# Reading a minibinder's interface with rubrerythrin

Target, rubrerythrin from Frankiaceae (possibly a single domain): MDEQDFRAAARDLSRLDHLDVPELEVVYKLERTSGFFYFQLADSLRNEEAAELLRRNGRGEWGHASRMQQALTIKLGCPYEPSADLEGGYPLGPPPPVDAALLAAIARGERAGDADYQRWAGTEPDPNVARLLRINGREDSQHADRVARVSALLDADM

Starting binder, 65 residues: MTIYELRQLYQKVMKSPKASPEAKKALRETFRFAVDKVKNEKFDDEAKREFDKGFKRFEEIYAKD

Folding the sequences together gives this model.
Amino acid sequence: MDEQDFRAAARDLSRLDHLDVPELEVVYKLERTSGFFYFQLADSLRNEEAAELLRRNGRGEWGHASRMQQALTIKLGCPYEPSADLEGGYPLGPPPPVDAALLAAIARGERAGDADYQRWAGTEPDPNVARLLRINGREDSQHADRVARVSALLDADM
Amino acid sequence: MTIYELRQLYQKVMKSPKASPEAKKALRETFRFAVDKVKNEKFDDEAKREFDKGFKRFEEIYAKD
Repeated sequence: MDEQDFRAAARDLSRLDHLDVPELEVVYKLERTSGFFYFQLADSLRNEEAAELLRRNGRGEWGHASRMQQALTIKLGCPYEPSADLEGGYPLGPPPPVDAALLAAIARGERAGDADYQRWAGTEPDPNVARLLRINGREDSQHADRVARVSALLDADM
Repeated sequence: MTIYELRQLYQKVMKSPKASPEAKKALRETFRFAVDKVKNEKFDDEAKREFDKGFKRFEEIYAKD
């Protein structure tokens, strides 16, 4: 699957308690990818209300990437400019069917992301970077709630 | 053109040895503009016109390569 690099990066990060500069760059790239993934899913839906909820999550993920750019700026002590490769994200395949199993998996992934961000924040010595990580984490749980709303909307269309 | 299609073009061009640095720069600026406007919910008619100008500029440069 074209998502192999995306999945592998997420797994590798989930094993870590602390993020240094290279790992923050990977988180940036993952968050860019997640935003494009949500827009890809949204574009595949006929239910406009459900599509807009997914687009809201997609915009949120790009906001997470912006906070990772801020975190990198703080840790490096100078403005950080992401490379073209990081901005493009990881490879994605064509959109999978948006069904209940996929949406449940996405919601679980978002809640796991919250837990990861909180764990990383817990070992981060810079309080400003820790705060950015915690904000991203809390928003991931909000994303999971919106995915549950998408699932309910699509069930009602049946 | 969807944001997904633009991203696929971006990734193709940025990795191409045939694309000039000028073409890559033009596409990257257009891609950044589009993502920023979509992210901030500011992709209105004026933003679309500006995107079209930037994308046309990229196409003119890329066609020379």

The site on the target combines helical residues, including Phe36, Phe39, Trp62, Ala84, Glu87 and Gly88, with loop residues such as Glu81, Pro82, Tyr90 and Leu92. The binder meets it mainly with two helices.

All structures and outcomes here are computed, and none has been measured. Each candidate carries mutations in the binder and is compared with the parent, the best design so far.

## 1. R32L+K39Y

Computed binding goes down sharply. In the parent's second helix, Arg32 forms salt bridges with target Glu81 and Glu87, while Lys39 lies against target Trp62 and hydrogen-bonds to Ser66. The candidate has no reliable placement. Leucine cannot form those salt bridges, a plausible cost, but the bulky tyrosine may also contribute.

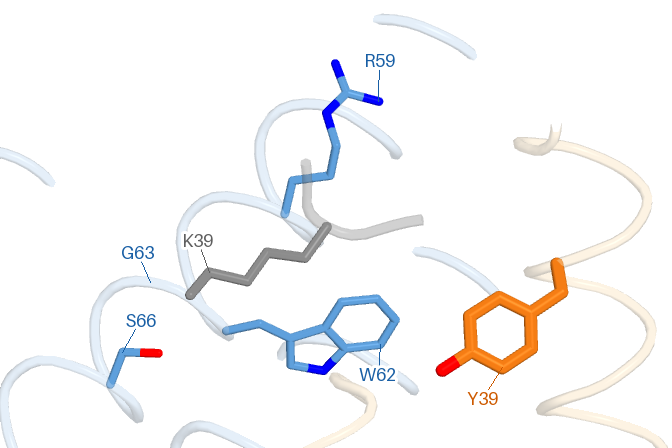
K39Y overlaid on the parent's pose near target Trp62 and Ser66, with the old side chain gray, the new one orange and target residues blue. Only one of the repeated predictions is pictured each time, with dashes for its possible hydrogen bonds; the text counts only contacts that most of the models share.

## 2. R28M+K39E

This candidate is predicted to bind worse. Binder Arg28, in the second helix, hydrogen-bonds to the target's Pro82 backbone, touches Ala84 and pairs with Glu87. Methionine only grazes Glu87. Binder Glu39 keeps the Trp62 contact but loses the Ser66 bond. The lost arginine contacts may matter, although the two mutations cannot be separated.

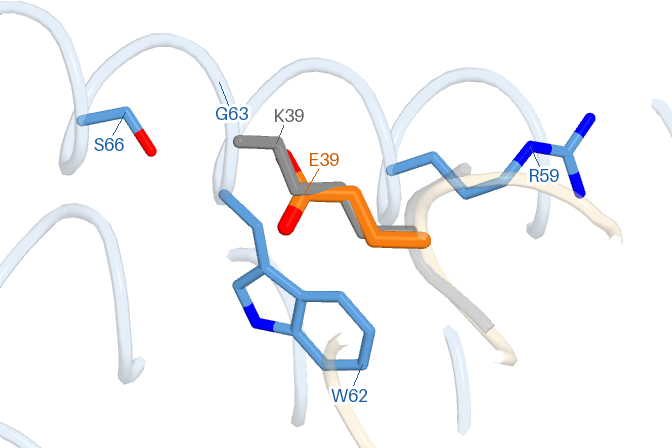
K39E beside target Trp62 and Ser66.

## 3. T2N

Predicted binding is essentially unchanged. Binder Thr2, just before the first helix, brushes target Asp43, and asparagine does the same. This peripheral spot seems to accept either small polar residue, and the parent stays.

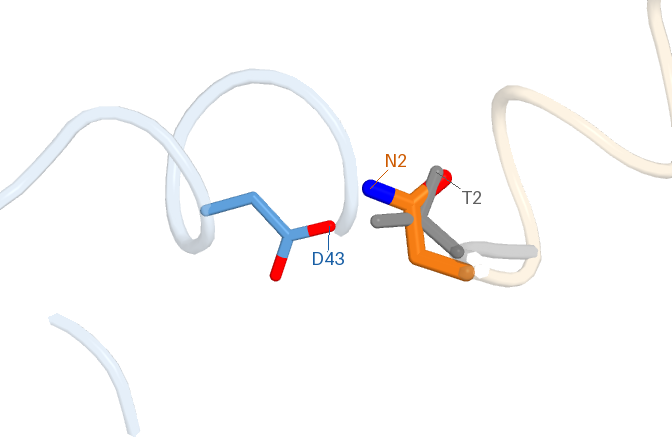
T2N beside target Asp43.

## 4. K15R+E41S

Predicted binding is greatly reduced, and the docking becomes uncertain. Binder Lys15, in the first helix, has no steady target contact. Binder Glu41, in a loop, forms a salt bridge with target Arg59, though it also lies near the like-charged Glu52. Losing that bridge to a short, neutral serine is the likelier cause, but it is not tested alone.

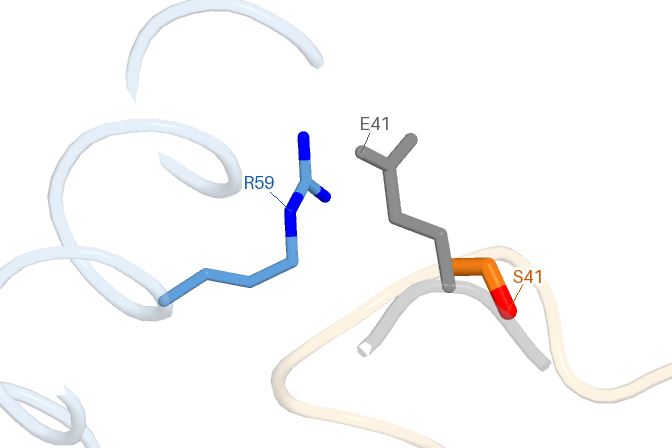
E41S overlaid on the parent's pose near target Arg59.

## 5. Y4R+E41A

The pair is predicted to bind far worse, with no dependable pose. Binder Tyr4, in the first helix, rests against target Gln40, and arginine replaces its ring with a flexible, charged chain. Alanine at binder position 41 again removes the partner of target Arg59. Either change could be responsible.

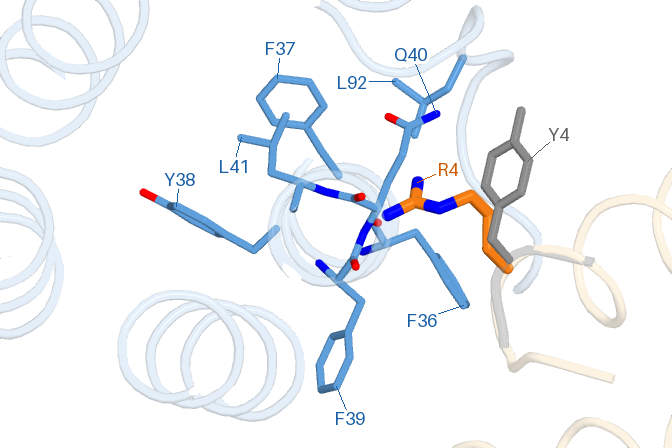
Y4R overlaid on the parent's pose near target Phe36, Gln40 and Leu92.

## 6. F31R

Computed binding drops steeply with this single mutation. Binder Phe31, in the second helix, sits against target Phe36, whereas the arginine variant cannot be placed with confidence. A positive charge is probably unwelcome beside this hydrophobic ring, with the target's own Arg32 nearby.

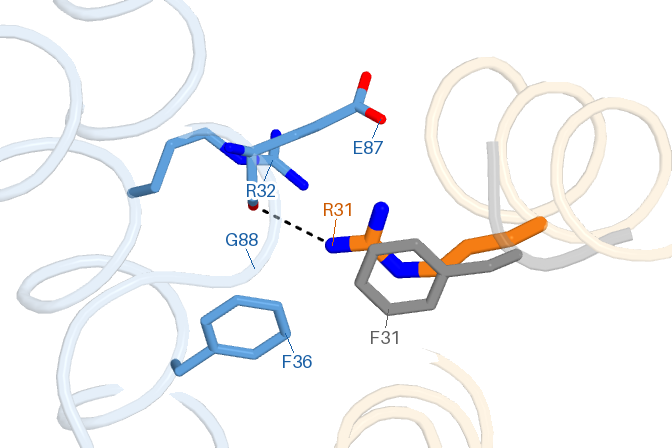
F31R among target Arg32, Phe36 and Glu87.

## 7. Y10I

The candidate is predicted to bind much worse and has no settled position. Binder Tyr10, in the first helix, covers target Ala84 and Gly88 and hydrogen-bonds to the Ala84 backbone. These tiny residues leave a shallow surface, which probably suits a flat ring better than short, branched isoleucine.

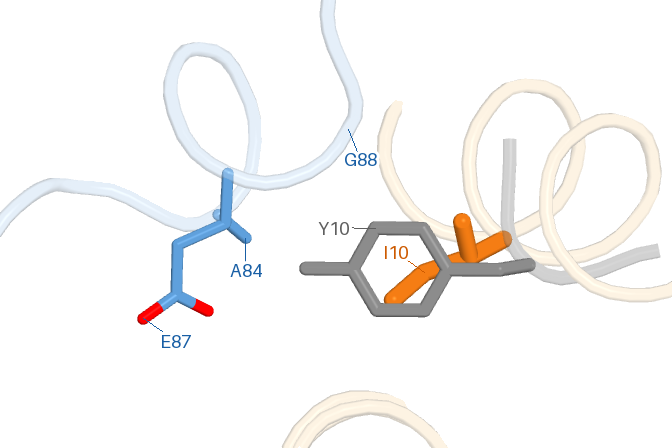
Y10I near target Ala84, Glu87 and Gly88.

## 8. R28E+V35L

Predicted binding falls a long way, leaving the pose in doubt. Glutamate at binder position 28 would face target Glu87, exchanging attraction for repulsion. Binder Val35, in the second helix, fits against target Phe36 and Trp62, where a longer leucine might be crowded. Neither explanation is isolated.

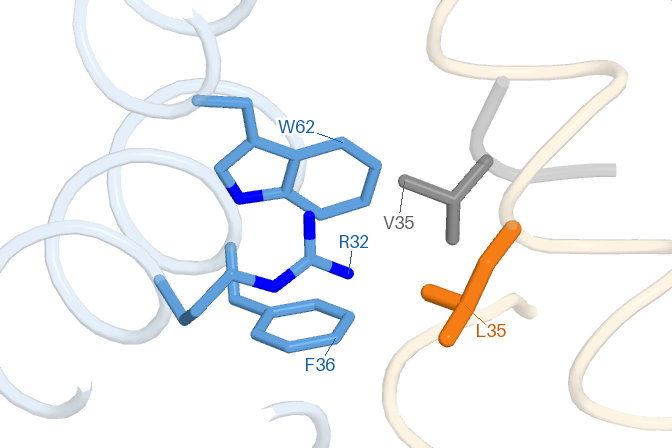
V35L near target Phe36 and Trp62.

## 9. R28I+F31R

Here computed binding goes far down, and no trustworthy complex emerges. Isoleucine cannot reproduce binder Arg28's bonds to target Pro82 and Glu87. However, F31R causes a large predicted loss by itself, so this candidate says little about position 28.

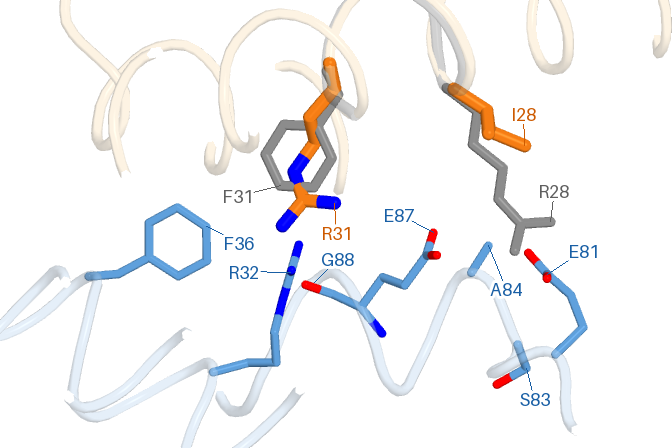
R28I+F31R overlaid on the parent's pose near target Phe36, Ala84 and Glu87.

## 10. R28A+V35Y

Predicted binding is severely reduced, again without a clear docking. Alanine removes the binder's salt bridge to target Glu87, while tyrosine puts a large ring where compact Val35 meets target Phe36 and Trp62. Lost attraction, crowding or both could explain the result.

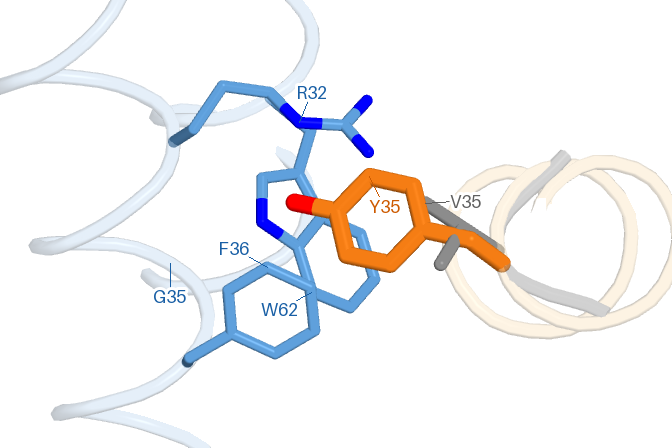
V35Y near target Phe36 and Trp62.

## 11. Q11V+F31M

Computed binding stays about level, so the parent is retained. Binder Gln11, in the first helix, hydrogen-bonds to the backbone of target Gly88 and Gly89, while valine only skims Gly88. Binder Met31 keeps the contact with target Phe36, suggesting that a flexible hydrophobic chain can stand in for the ring.

Elsewhere, binder Thr2 gains contact with target Asp43, while binder Arg7 and Tyr10 lose their packing against Leu92 and Ala84, respectively. The Gln11 bonds appear dispensable in this combination.

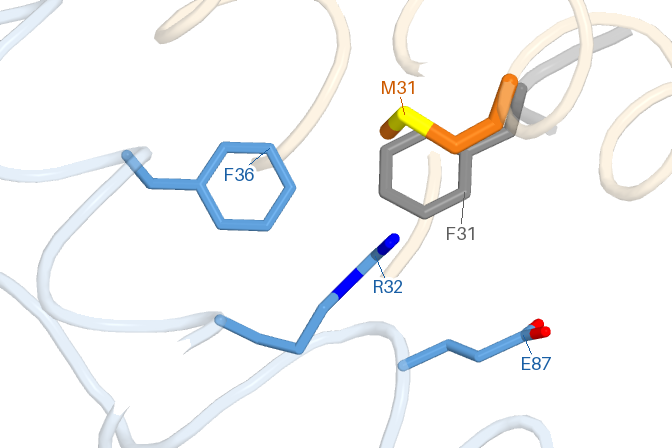
F31M among target Arg32, Phe36 and Glu87.

## 12. Y4F+Y10F

Computed binding goes up, and this candidate becomes the parent. Each mutation removes a hydroxyl and keeps the ring. Binder Phe4 contacts target Phe36 and Leu92 as well as Gln40, and binder Thr2 settles against Asp43. Binder Phe10 loses the backbone hydrogen bond but still covers target Ala84 and Gly88.

Broader hydrophobic contact at position 4 may explain the gain, though neither mutation is tested alone. At position 10, the contrast with isoleucine suggests that the ring matters more than the hydroxyl.

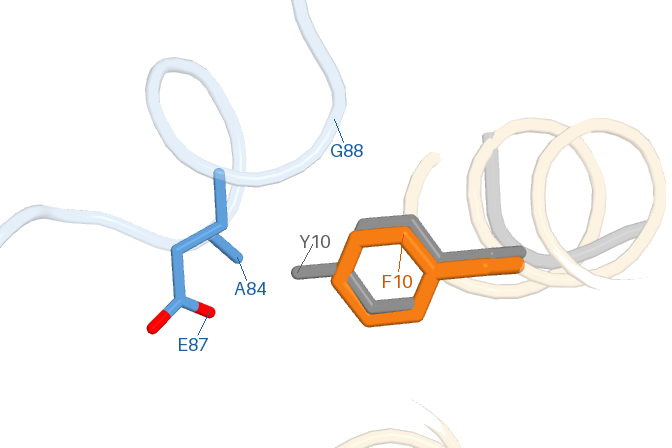
Y10F near target Ala84, Glu87 and Gly88.

## 13. F31H

Predicted binding is about the same, and the parent stands. Its Phe31 lies against target Phe36 and Glu87. Histidine touches these and target Arg32 only lightly, and binder Arg32 loses its packing against Glu87. The thinner contacts do not explain the tolerance, though histidine does preserve a flat, largely uncharged ring.

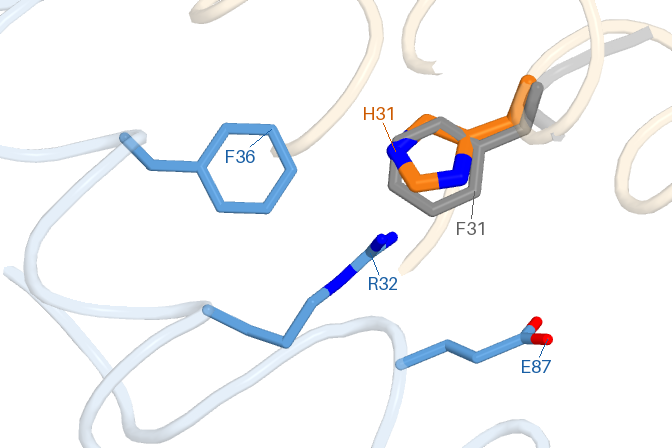
F31H among target Arg32, Phe36 and Glu87.

## 14. F31I

This variant is predicted to bind worse. Binder Ile31 scarcely reaches target Phe36 and loses Glu87, and binder Gln11 stops packing against Gly88. Since methionine and histidine are tolerated, hydrophobicity alone seems insufficient. Isoleucine's branch near the backbone may give it the wrong shape or too little reach.

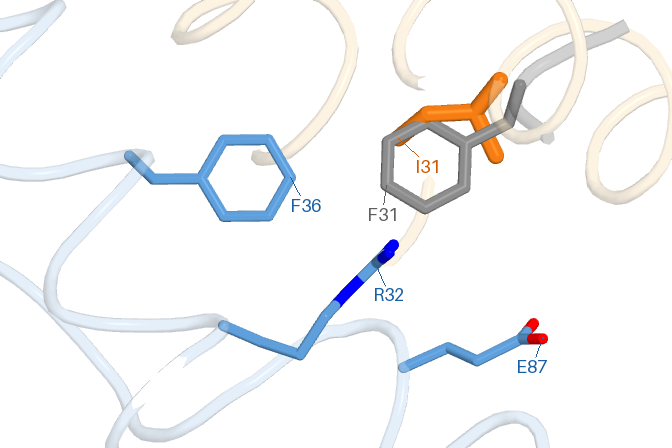
F31I among target Arg32, Phe36 and Glu87.

## 15. F10P

Computed binding goes down heavily, and the binder's placement is unresolved. Proline removes the aromatic cover over target Ala84 and Gly88. It also lacks a backbone NH and may distort the binder's first helix.

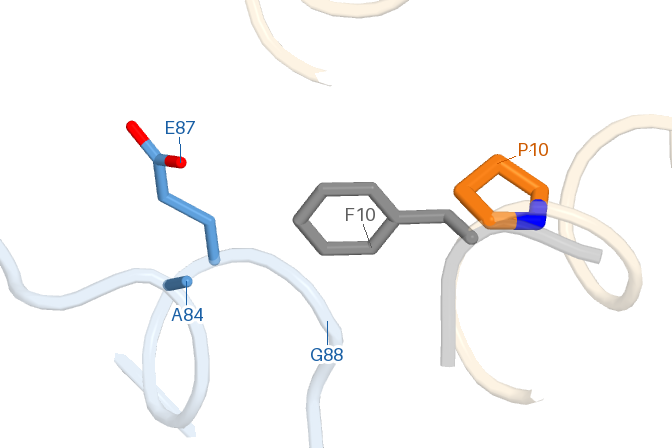
F10P overlaid on the parent's pose near target Ala84, Glu87 and Gly88.

## 16. K39M

Predicted binding is improved, and the mutation is kept. Binder Met39 retains the contact with target Trp62 and gives up lysine's hydrogen bond to Ser66. A flexible, uncharged chain probably suits the indole surface better. The earlier tyrosine and glutamate came with other mutations, so their own effects remain unknown.

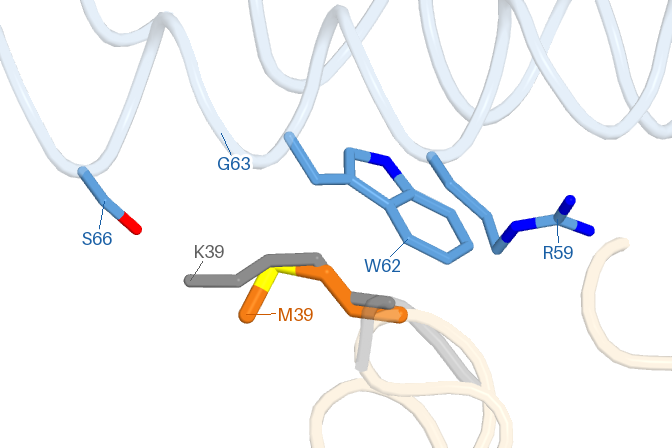
K39M beside target Trp62 and Ser66.

## What this target wants

The best design carries Y4F+Y10F+K39M. It is predicted to bind far better than the starting binder, with a confidently modelled interface.

Final binder: MTIFELRQLFQKVMKSPKASPEAKKALRETFRFAVDKVMNEKFDDEAKREFDKGFKRFEEIYAKD

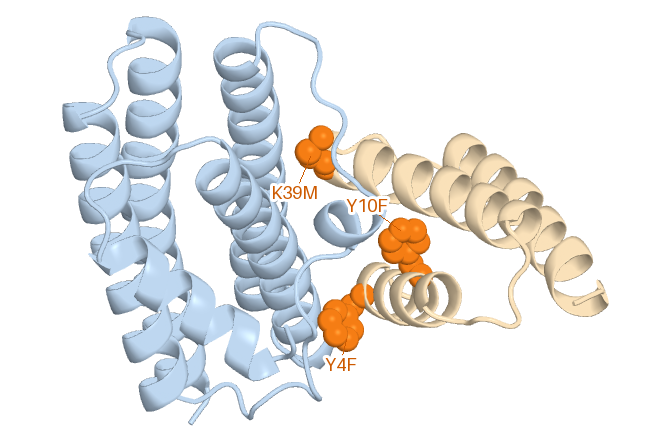
The final complex, with the target pale blue, the binder pale orange and side chains that differ from the start as orange spheres.

The predictions favor hydrophobic cover for the target's Phe36, Phe39, Trp62 and Leu92, supplied by binder Ile3, Phe4, Phe31, Val35, Val38 and Met39. Position 10 favors an aromatic ring over target Ala84 and Gly88. Position 31 accepts phenylalanine, histidine or, alongside Q11V, methionine.

Polar contacts surround this patch. Binder Arg28 and Arg32 pair with target Glu87, Arg32 also with Glu81, and binder Glu41 with target Arg59. Every candidate replacing one of these three has reduced predicted binding, though always with a second mutation present. Binder Arg7 bonds to the backbone of target Gly88 and Tyr90, but its importance is untested.

The predictions argue against isoleucine or proline at binder position 10 and arginine or isoleucine at 31. More tentatively, they favor keeping position 35 compact and preserving the salt bridges.